Nanobody substitutions against a SPOR domain-containing protein

The binder covers a surface made of strands, a neighboring helix and loops, where exposed aromatic rings lie among charged side chains. The target is a SPOR domain-containing protein from Sphingomonadales, possibly just one domain of it, and the binder is a nanobody. All structures and outcomes here come from computer prediction, and real binding may differ.

Target sequence: MDITKIEVPRERNEPVSPPPTLAHPARHWVQVATGKDISALAFDWRRIARKADKLLDGKGPFTTPWVEANRLLAGPYDTASAARLVVNQLKENGIDSFTFTSDAGQEIAPLD

Starting nanobody: QVQLVESGGGLVQAGGSLRLSCAASGRTISDYMVGWFRQAQGKEREFVATIGPSGSFIYYTNSVKGRFTISRDDATNTVYLQMNSLKPEDTAIYYCAATDLFDANYLFKPEYYDYWGQGTQVTVSS

Folding the sequences together gives this model.
Amino acid sequence: MDITKIEVPRERNEPVSPPPTLAHPARHWVQVATGKDISALAFDWRRIARKADKLLDGKGPFTTPWVEANRLLAGPYDTASAARLVVNQLKENGIDSFTFTSDAGQEIAPLD
Amino acid sequence: QVQLVESGGGLVQAGGSLRLSCAASGRTISDYMVGWFRQAQGKEREFVATIGPSGSFIYYTNSVKGRFTISRDDATNTVYLQMNSLKPEDTAIYYCAATDLFDANYLFKPEYYDYWGQGTQVTVSS
Repeated sequence: MDITKIEVPRERNEPVSPPPTLAHPARHWVQVATGKDISALAFDWRRIARKADKLLDGKGPFTTPWVEANRLLAGPYDTASAARLVVNQLKENGIDSFTFTSDAGQEIAPLD
Repeated sequence: QVQLVESGGGLVQAGGSLRLSCAASGRTISDYMVGWFRQAQGKEREFVATIGPSGSFIYYTNSVKGRFTISRDDATNTVYLQMNSLKPEDTAIYYCAATDLFDANYLFKPEYYDYWGQGTQVTVSS
């Protein structure tokens, strides 16, 4: 039996342990790009938002550090399900995106 | 269910190039995020690159950026990893993997990819 063909529940199973100096609560987002160069992400946002046909109006852009780069985020959304719906809608517009739930205290900054 | 088969591995001298293929069957990969992972002897499996179903999201681990290129061809149900300027530290078994779980919290985690190939060996000699 190939267990990789069994549908596995899609949950985040990593423990969350917020540090005591946290600035932000956990929130739900949609990641639409990544990159090291913040100015390039600003251009990416404009291109993506135009392709998104108003789906992202009033929802960003935001960034947060990710590995040695940055995530480009839309949000926040009230629930993980709301973020998932946006991911599915963006896919219909040919835009790859991902749900993202920030850890408590993870810094999320508006992108100018 | 998606079945994945990697090919294109081999022995190459440093500075050389290889193109890996990840051929999918059973279902089209048009709904899947597809990634490449690698595992060197005695090390944990590590993320290399990933490409989204539309091709608009592409991400590379820092050590391969500028040298490796991921692409997809949905008409042939295949994802490619073009590896240029190969170094001895690129020596590993390379695996392709697929998921329809679009959650960026776990994008680099092998346990969130549902389907895996058996791997193809890449050996880069100095």

Residues are numbered sequentially along each chain, not by an antibody scheme. Each step alters the best design so far, initially the starting nanobody. Substitutions are always in the binder and come in pairs, so their separate effects are usually uncertain.

1. In CDR3, Ala104 lies against the target's Gln31, Phe98 and Phe100 and pairs backbones with its Thr99, while Tyr106 has no lasting contact. Would the A104W, Y106W variant outcompete the starting design? No, it would plausibly lose. The binder shifts, Trp104 trades Phe100 for Trp66, and Trp106 finds no partner. Binder Asn105 also leaves Phe100, suggesting that the added bulk displaces the loop.

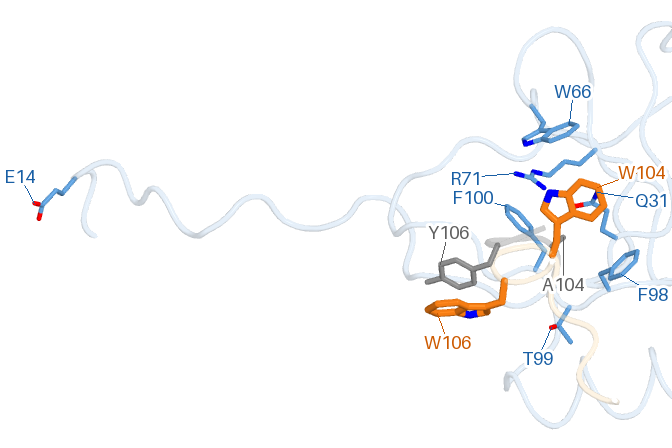
A104W and Y106W near target Gln31, Trp66 and Phe98, with old side chains gray, new ones orange and target residues blue. These views use one predicted model apiece and draw its polar contacts as dashes; only those that persist from model to model count as bonds in the text.

2. In CDR2, Ser56 hydrogen-bonds to target Asp96, and Ile58 makes no regular contact. Is the S56R, I58V variant predicted to bind more strongly? No, it appears comparable and is not kept. Arg56 gives up those bonds and approaches the like-charged target Lys51. The contacts do not explain why this costs so little.

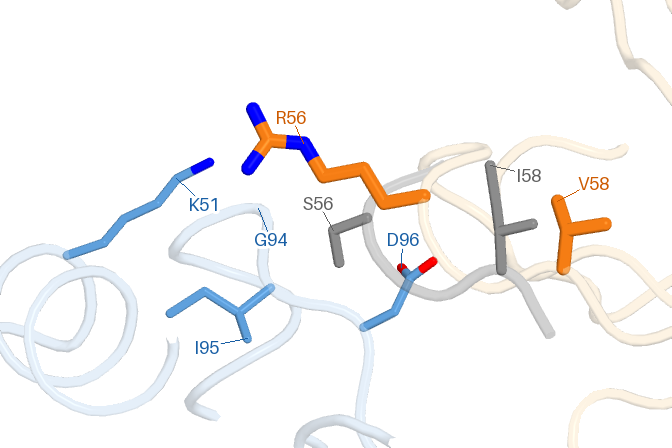
S56R and I58V with target Lys51, Gly94 and Asp96.

3. Pro53 in CDR2 grazes target Asp96, while the binder's Asp100 in CDR3 has no stable partner. Is it true that P53T with D100Y would leave binding unaffected? No, predicted binding drops. The variant cannot be placed reliably, so any reason is tentative, but the rigid proline may help shape its loop.

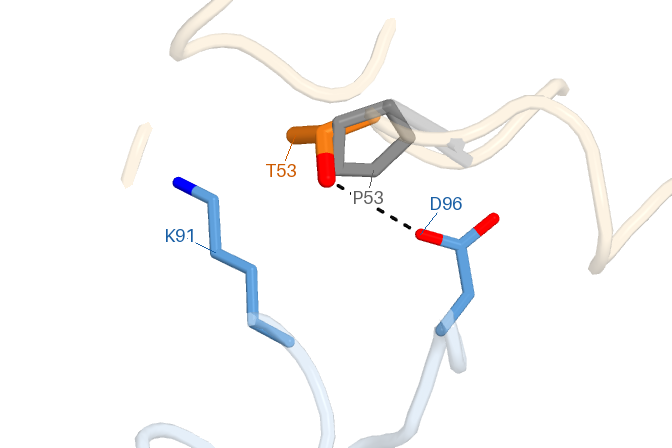
P53T with target Lys91 and Asp96.

4. Asp31 in CDR1 forms a salt bridge with Lys91 on the target helix, and Tyr106 remains unengaged. Would D31E with Y106W outcompete the best design so far? Plausibly not; they look evenly matched, and neither is kept. In a shifted pose, Glu31 replaces the bridge with a backbone hydrogen bond to Lys91, while Trp106 reaches target Ile6. Gain and loss may cancel.

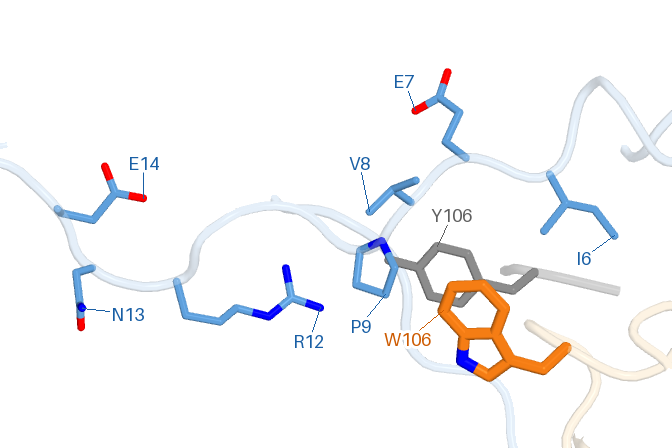
Y106W with target Ile6, Val8 and Pro9.

5. In CDR3, Leu101 has no persistent contact, while Phe102 rests on target Phe98 and bonds through its backbone to Arg84 and Thr99. Is the L101V, F102Y variant predicted to bind more strongly? Yes, it appears to, and both substitutions carry forward. Tyr102 keeps Phe98 and Thr99 and adds the target's Val87 and Lys91, while Val101 brushes Arg84. Broader contact with the helix may account for the gain.

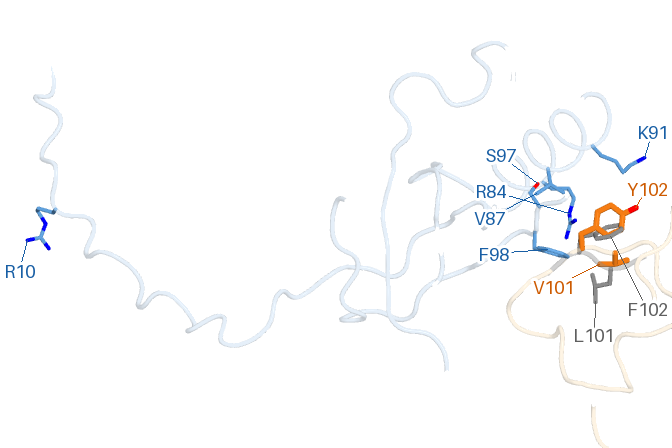
L101V and F102Y with target Arg84, Val87, Lys91 and Phe98.

6. Gly52 in CDR2 skims target Asp96, and Tyr102 spans the target's helix and strand. Would G52D with Y102A leave binding unaffected? No, it is predicted to fall sharply, and no dependable complex emerges. Asp52 would put a negative charge beside Asp96, and alanine would offer little surface at 102; either could contribute.

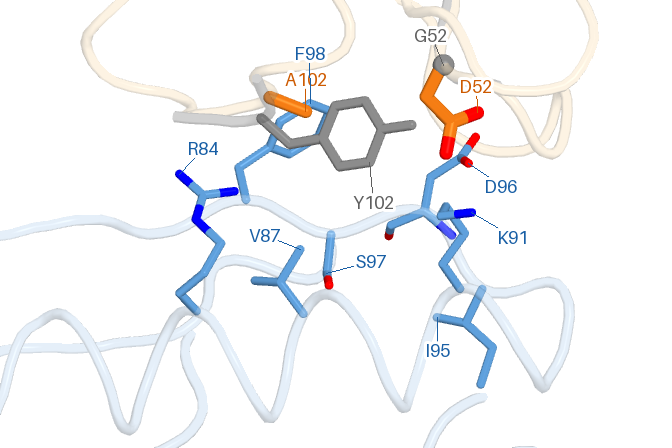
G52D and Y102A overlaid on the earlier pose, with target Lys91, Asp96 and Phe98.

7. Asp31 pairs with target Lys91, and the backbone of Gly55 in CDR2 bonds to target Asp96. Would the D31Q, G55N variant outcompete the best design so far? No, it would plausibly lose badly. Its placement is uncertain, but glutamine removes the charge facing Lys91, and the turn may need glycine's backbone freedom.

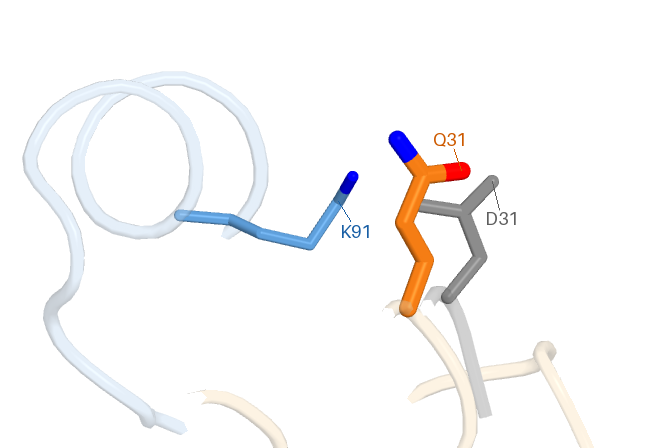
D31Q overlaid on the earlier pose, with target Lys91.

8. Phe57 in CDR2 touches the target's Thr34, Asp96 and Phe98, and Tyr102 covers its Val87, Lys91 and Phe98. Is F57M with Y102Q predicted to bind more strongly? No, it appears weaker. Gln102 hydrogen-bonds to Lys91 and the backbone of target Ser97, and Met57 still reaches Phe98, but binder Ser54 loses target Gly94. A flexible methionine may brace CDR2 less well than a ring.

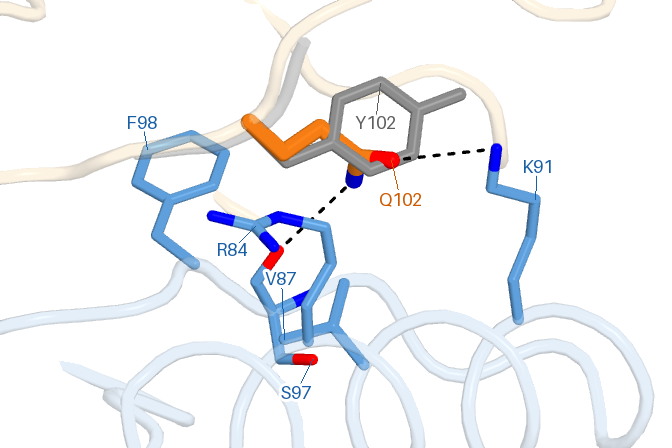
Y102Q with target Val87, Lys91, Ser97 and Phe98.

9. Asp31 bridges to target Lys91, and Asp103 in CDR3 hydrogen-bonds to target Thr99. Is binding unaffected by D31I with D103S? No, the prediction is a steep drop. Ile31 finds no partner, Ser103 only skims the strand, and binder Leu107 leaves target Phe98. Losing both polar anchors is a likely cause.

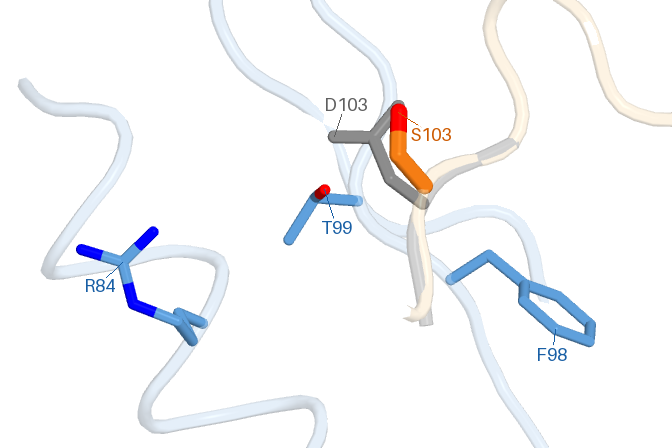
D103S with target Arg84, Phe98 and Thr99.

10. Ser54 and Ser56 in CDR2 hydrogen-bond to target Asp96, and Ser54 also bonds to the backbone of target Gly94. Would S54R with S56N outcompete the best design so far? Yes, plausibly it would, and both are kept. Arg54 lies along Lys91, Gly94 and Asp96, while Asn56 bonds to the backbones of the latter two. Fuller coverage of this loop seems to outweigh having arginine near the positive Lys91.

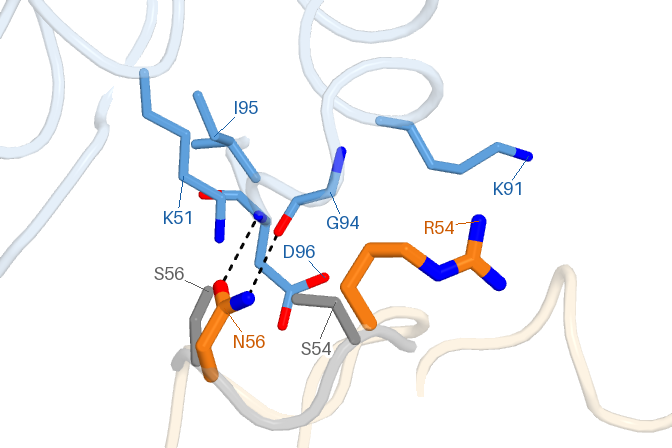
S54R and S56N with target Lys91, Gly94 and Asp96.

11. Gly52 sits at the edge of target Asp96, while Ala104 touches the target's Gln31 and Phe98 and pairs backbones with its Thr99. Is the G52I, A104P variant predicted to bind more strongly? No, it appears far weaker, with no trustworthy pose. Isoleucine may crowd Asp96, and proline lacks the amide hydrogen often used in strand pairing.

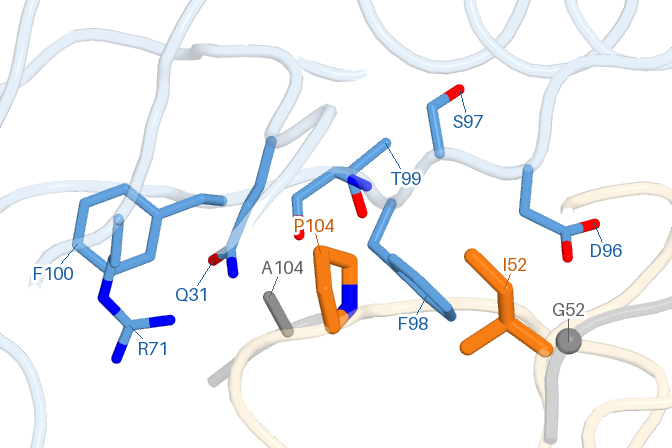
G52I and A104P overlaid on the earlier pose, with target Gln31, Asp96, Phe98 and Thr99.

12. Asp31 holds target Lys91, and Phe57 now touches the target's Ala33, Thr34, Trp66, Asp96 and Phe98. Would D31M with F57L leave binding unaffected? No, it is expected to fall greatly. The binder finds no convincing position, perhaps because it lacks both the salt bridge and a broad ring for this aromatic patch.

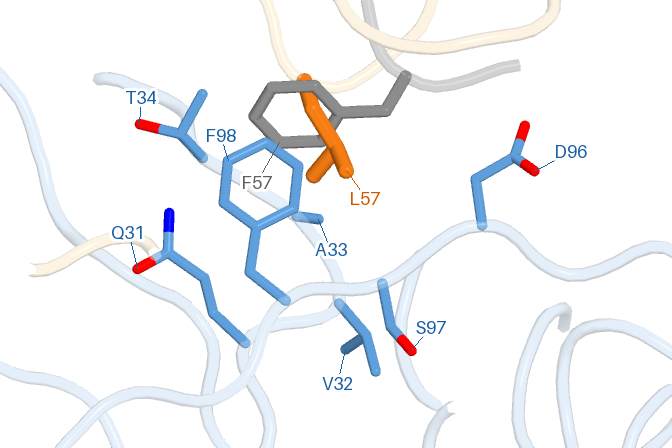
F57L with target Ala33, Thr34, Asp96 and Phe98.

13. Pro53 rests against target Asp96, and Tyr102 lies across the target's Val87, Lys91 and Phe98. Would P53F with Y102N outcompete the best design so far? No, it would plausibly lose by a wide margin. Asn102 hydrogen-bonds to target Arg84 and the Ser97 backbone. Phe53 presses against Lys91, whose salt bridge with binder Asp31 disappears, so the new ring may disrupt that pairing.

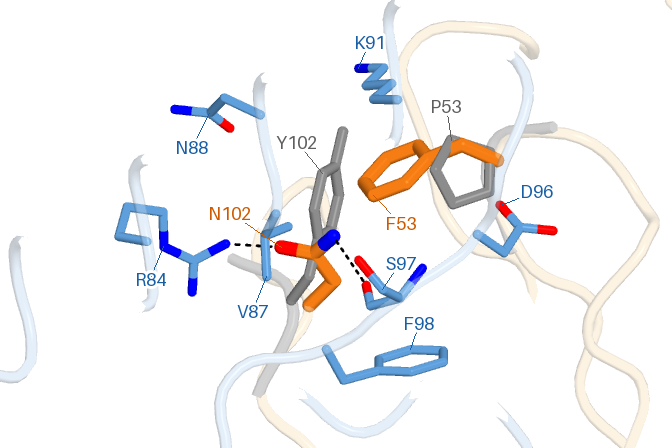
P53F and Y102N with target Arg84, Lys91, Asp96 and Ser97.

14. Arg54 covers the target's Lys91, Gly94 and Asp96, while Asn105 in CDR3 touches its Phe100 and bonds to its Thr101 backbone. Is R54Y with N105S predicted to bind more strongly? No, it appears much weaker, and the complex is poorly defined. A stiff ring may fit this loop badly, or serine may be too short at 105.

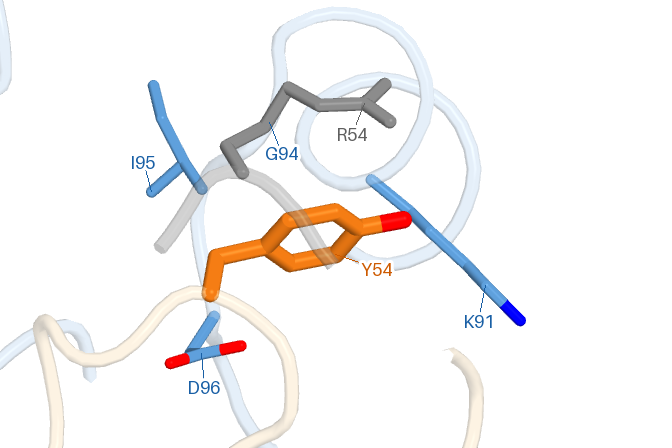
R54Y with target Lys91, Gly94 and Asp96.

15. Asp103 now only brushes the target's Phe98 and Thr99, and Leu107 in CDR3 nestles against its Trp66 and Phe98. Is binding unaffected by D103H with L107I? No, a large loss is predicted. With no reliable pose the cause is unclear, though histidine removes a negative charge and isoleucine branches closer to the backbone.

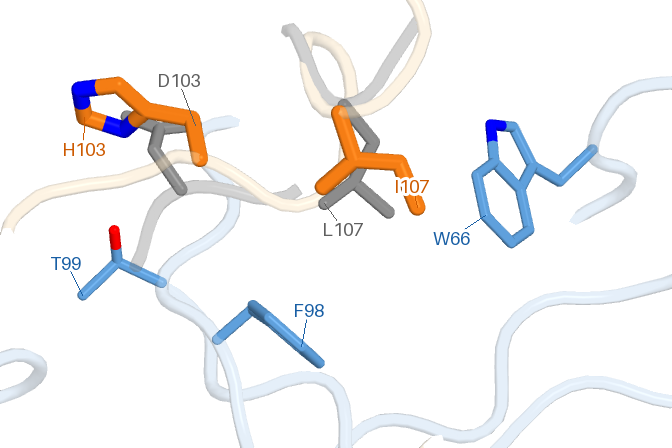
D103H and L107I overlaid on the earlier pose, with target Trp66, Phe98 and Thr99.

16. Met33 in CDR1 touches target Phe98, as does Tyr102, which also hydrogen-bonds to target Lys91. Would M33N with Y102Q outcompete the best design so far? Yes, plausibly it would, and both carry forward. The binder resettles: Asn33 keeps Phe98, and Gln102 leans on target Arg84 while retaining backbone pairing with Thr99. Binder Asp103 gains a salt bridge to target Arg71, which may explain the improvement. Y102Q also appears in the weaker variant of step 8, so its value probably depends on the surrounding residues.

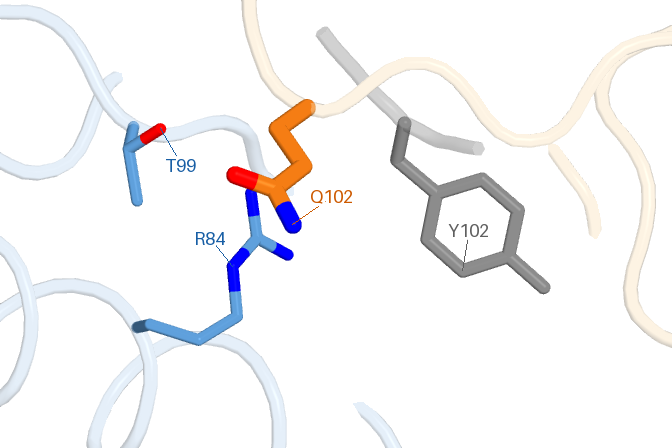
Y102Q with target Arg84 and Thr99, the old binder overlaid on the new pose.

17. Gly52 lightly touches target Asp96, and Gly55 bonds to it through the backbone. Is the G52T, G55F variant predicted to bind more strongly? No, it appears far weaker. Thr52 hydrogen-bonds to Asp96 and binder Arg54 forms a salt bridge with it, but Phe55 loses the backbone bond and binder Asp31 parts from target Lys91. Distortion of the turn may outweigh the gains.

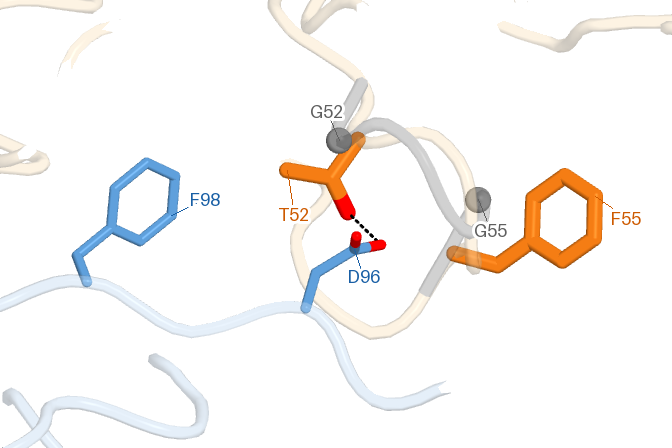
G52T and G55F with target Asp96 and Phe98.

18. Gly52 still just reaches target Asp96, while Asn56 bonds to the backbones of the target's Gly94 and Asp96. Would G52S with N56S leave binding unaffected? No, it is predicted to rise, and both are kept. Each serine hydrogen-bonds to Asp96, the pose shifts, and binder Tyr59 gains a hydrogen bond to target Thr34. Serine at 52 probably supplies a donor without crowding the loop.

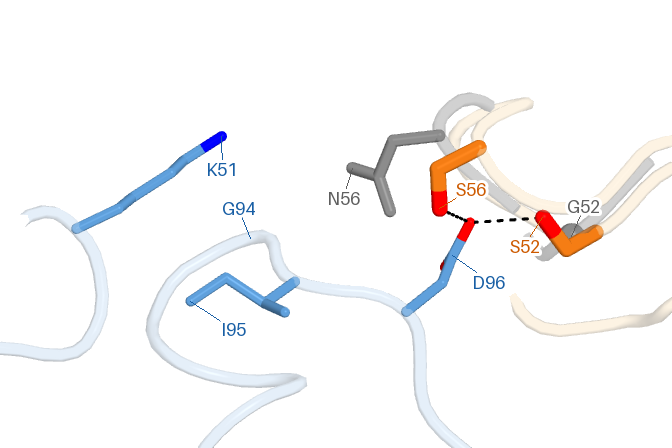
G52S and N56S with target Gly94, Ile95 and Asp96.

19. In CDR3, Phe108 contacts the target's Ile3, Ile6 and Trp66, and Tyr112 contacts its Val8. Would F108M with Y112H outcompete the best design so far? No, it would plausibly lose heavily. Met108 retains only Trp66, and His112 lets go of Val8. The large rings likely help hold the target's hydrophobic N-terminal segment.

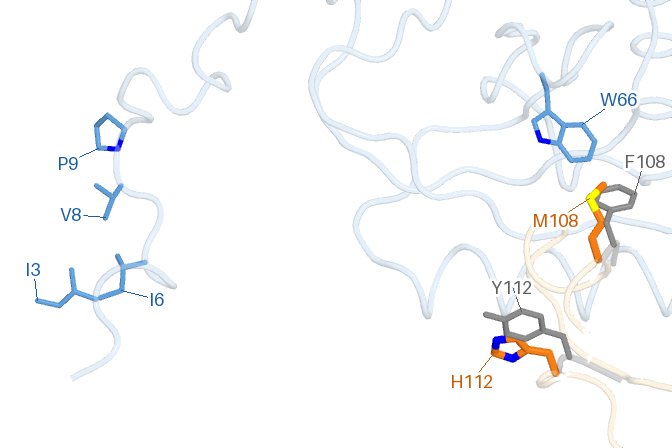
F108M and Y112H with target Ile3, Ile6, Val8 and Trp66.

The best design overall comes from step 18. It carries M33N, G52S, S54R, L101V and F102Q, with position 56 back to serine. Its interface is confidently modelled, and it is predicted to bind far better than the start.

Final nanobody: QVQLVESGGGLVQAGGSLRLSCAASGRTISDYNVGWFRQAQGKEREFVATISPRGSFIYYTNSVKGRFTISRDDATNTVYLQMNSLKPEDTAIYYCAATDVQDANYLFKPEYYDYWGQGTQVTVSS

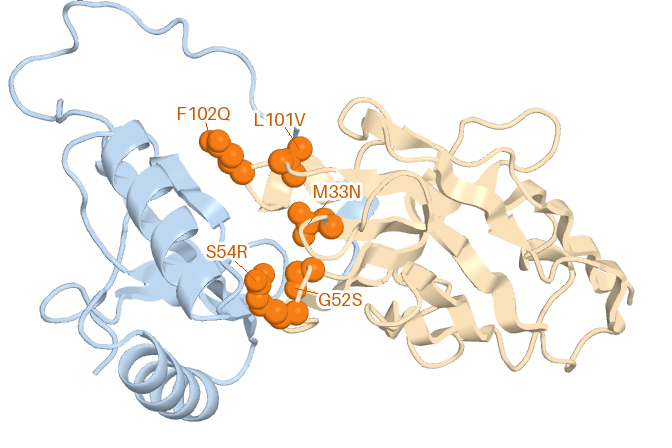
The final complex, with the target pale blue, the binder pale orange and side chains that differ from the start as orange spheres.

The predictions favor a binder that surrounds target Asp96 with hydrogen bonds from a compact CDR2: serine at 52, proline at 53 and glycine at 55, with arginine at 54 lying along the target loop. Position 56 is more tolerant, accepting serine or asparagine. The target's Phe98 and Trp66 call for hydrophobic cover from the binder's Phe57, Tyr59, Leu107 and small Ala104, while its N-terminal Ile3, Ile6 and Val8 suit the rings at binder positions 108 and 112.

Binder position 102 is favored to pair backbones with target Thr99, carrying tyrosine or, alongside Asn33, glutamine. Aspartate at 103 suits target Arg71. An acidic residue at binder position 31 also looks worth keeping, although its bridge to target Lys91 is not a steady feature of the final model.

With the caution that every substitution has a partner, the predictions argue against anything larger than serine at 52, replacing Pro53 or Gly55, tryptophan or proline at 104, removing the negative charge at 31 or 103, and giving up the large rings at 57, 108 and 112.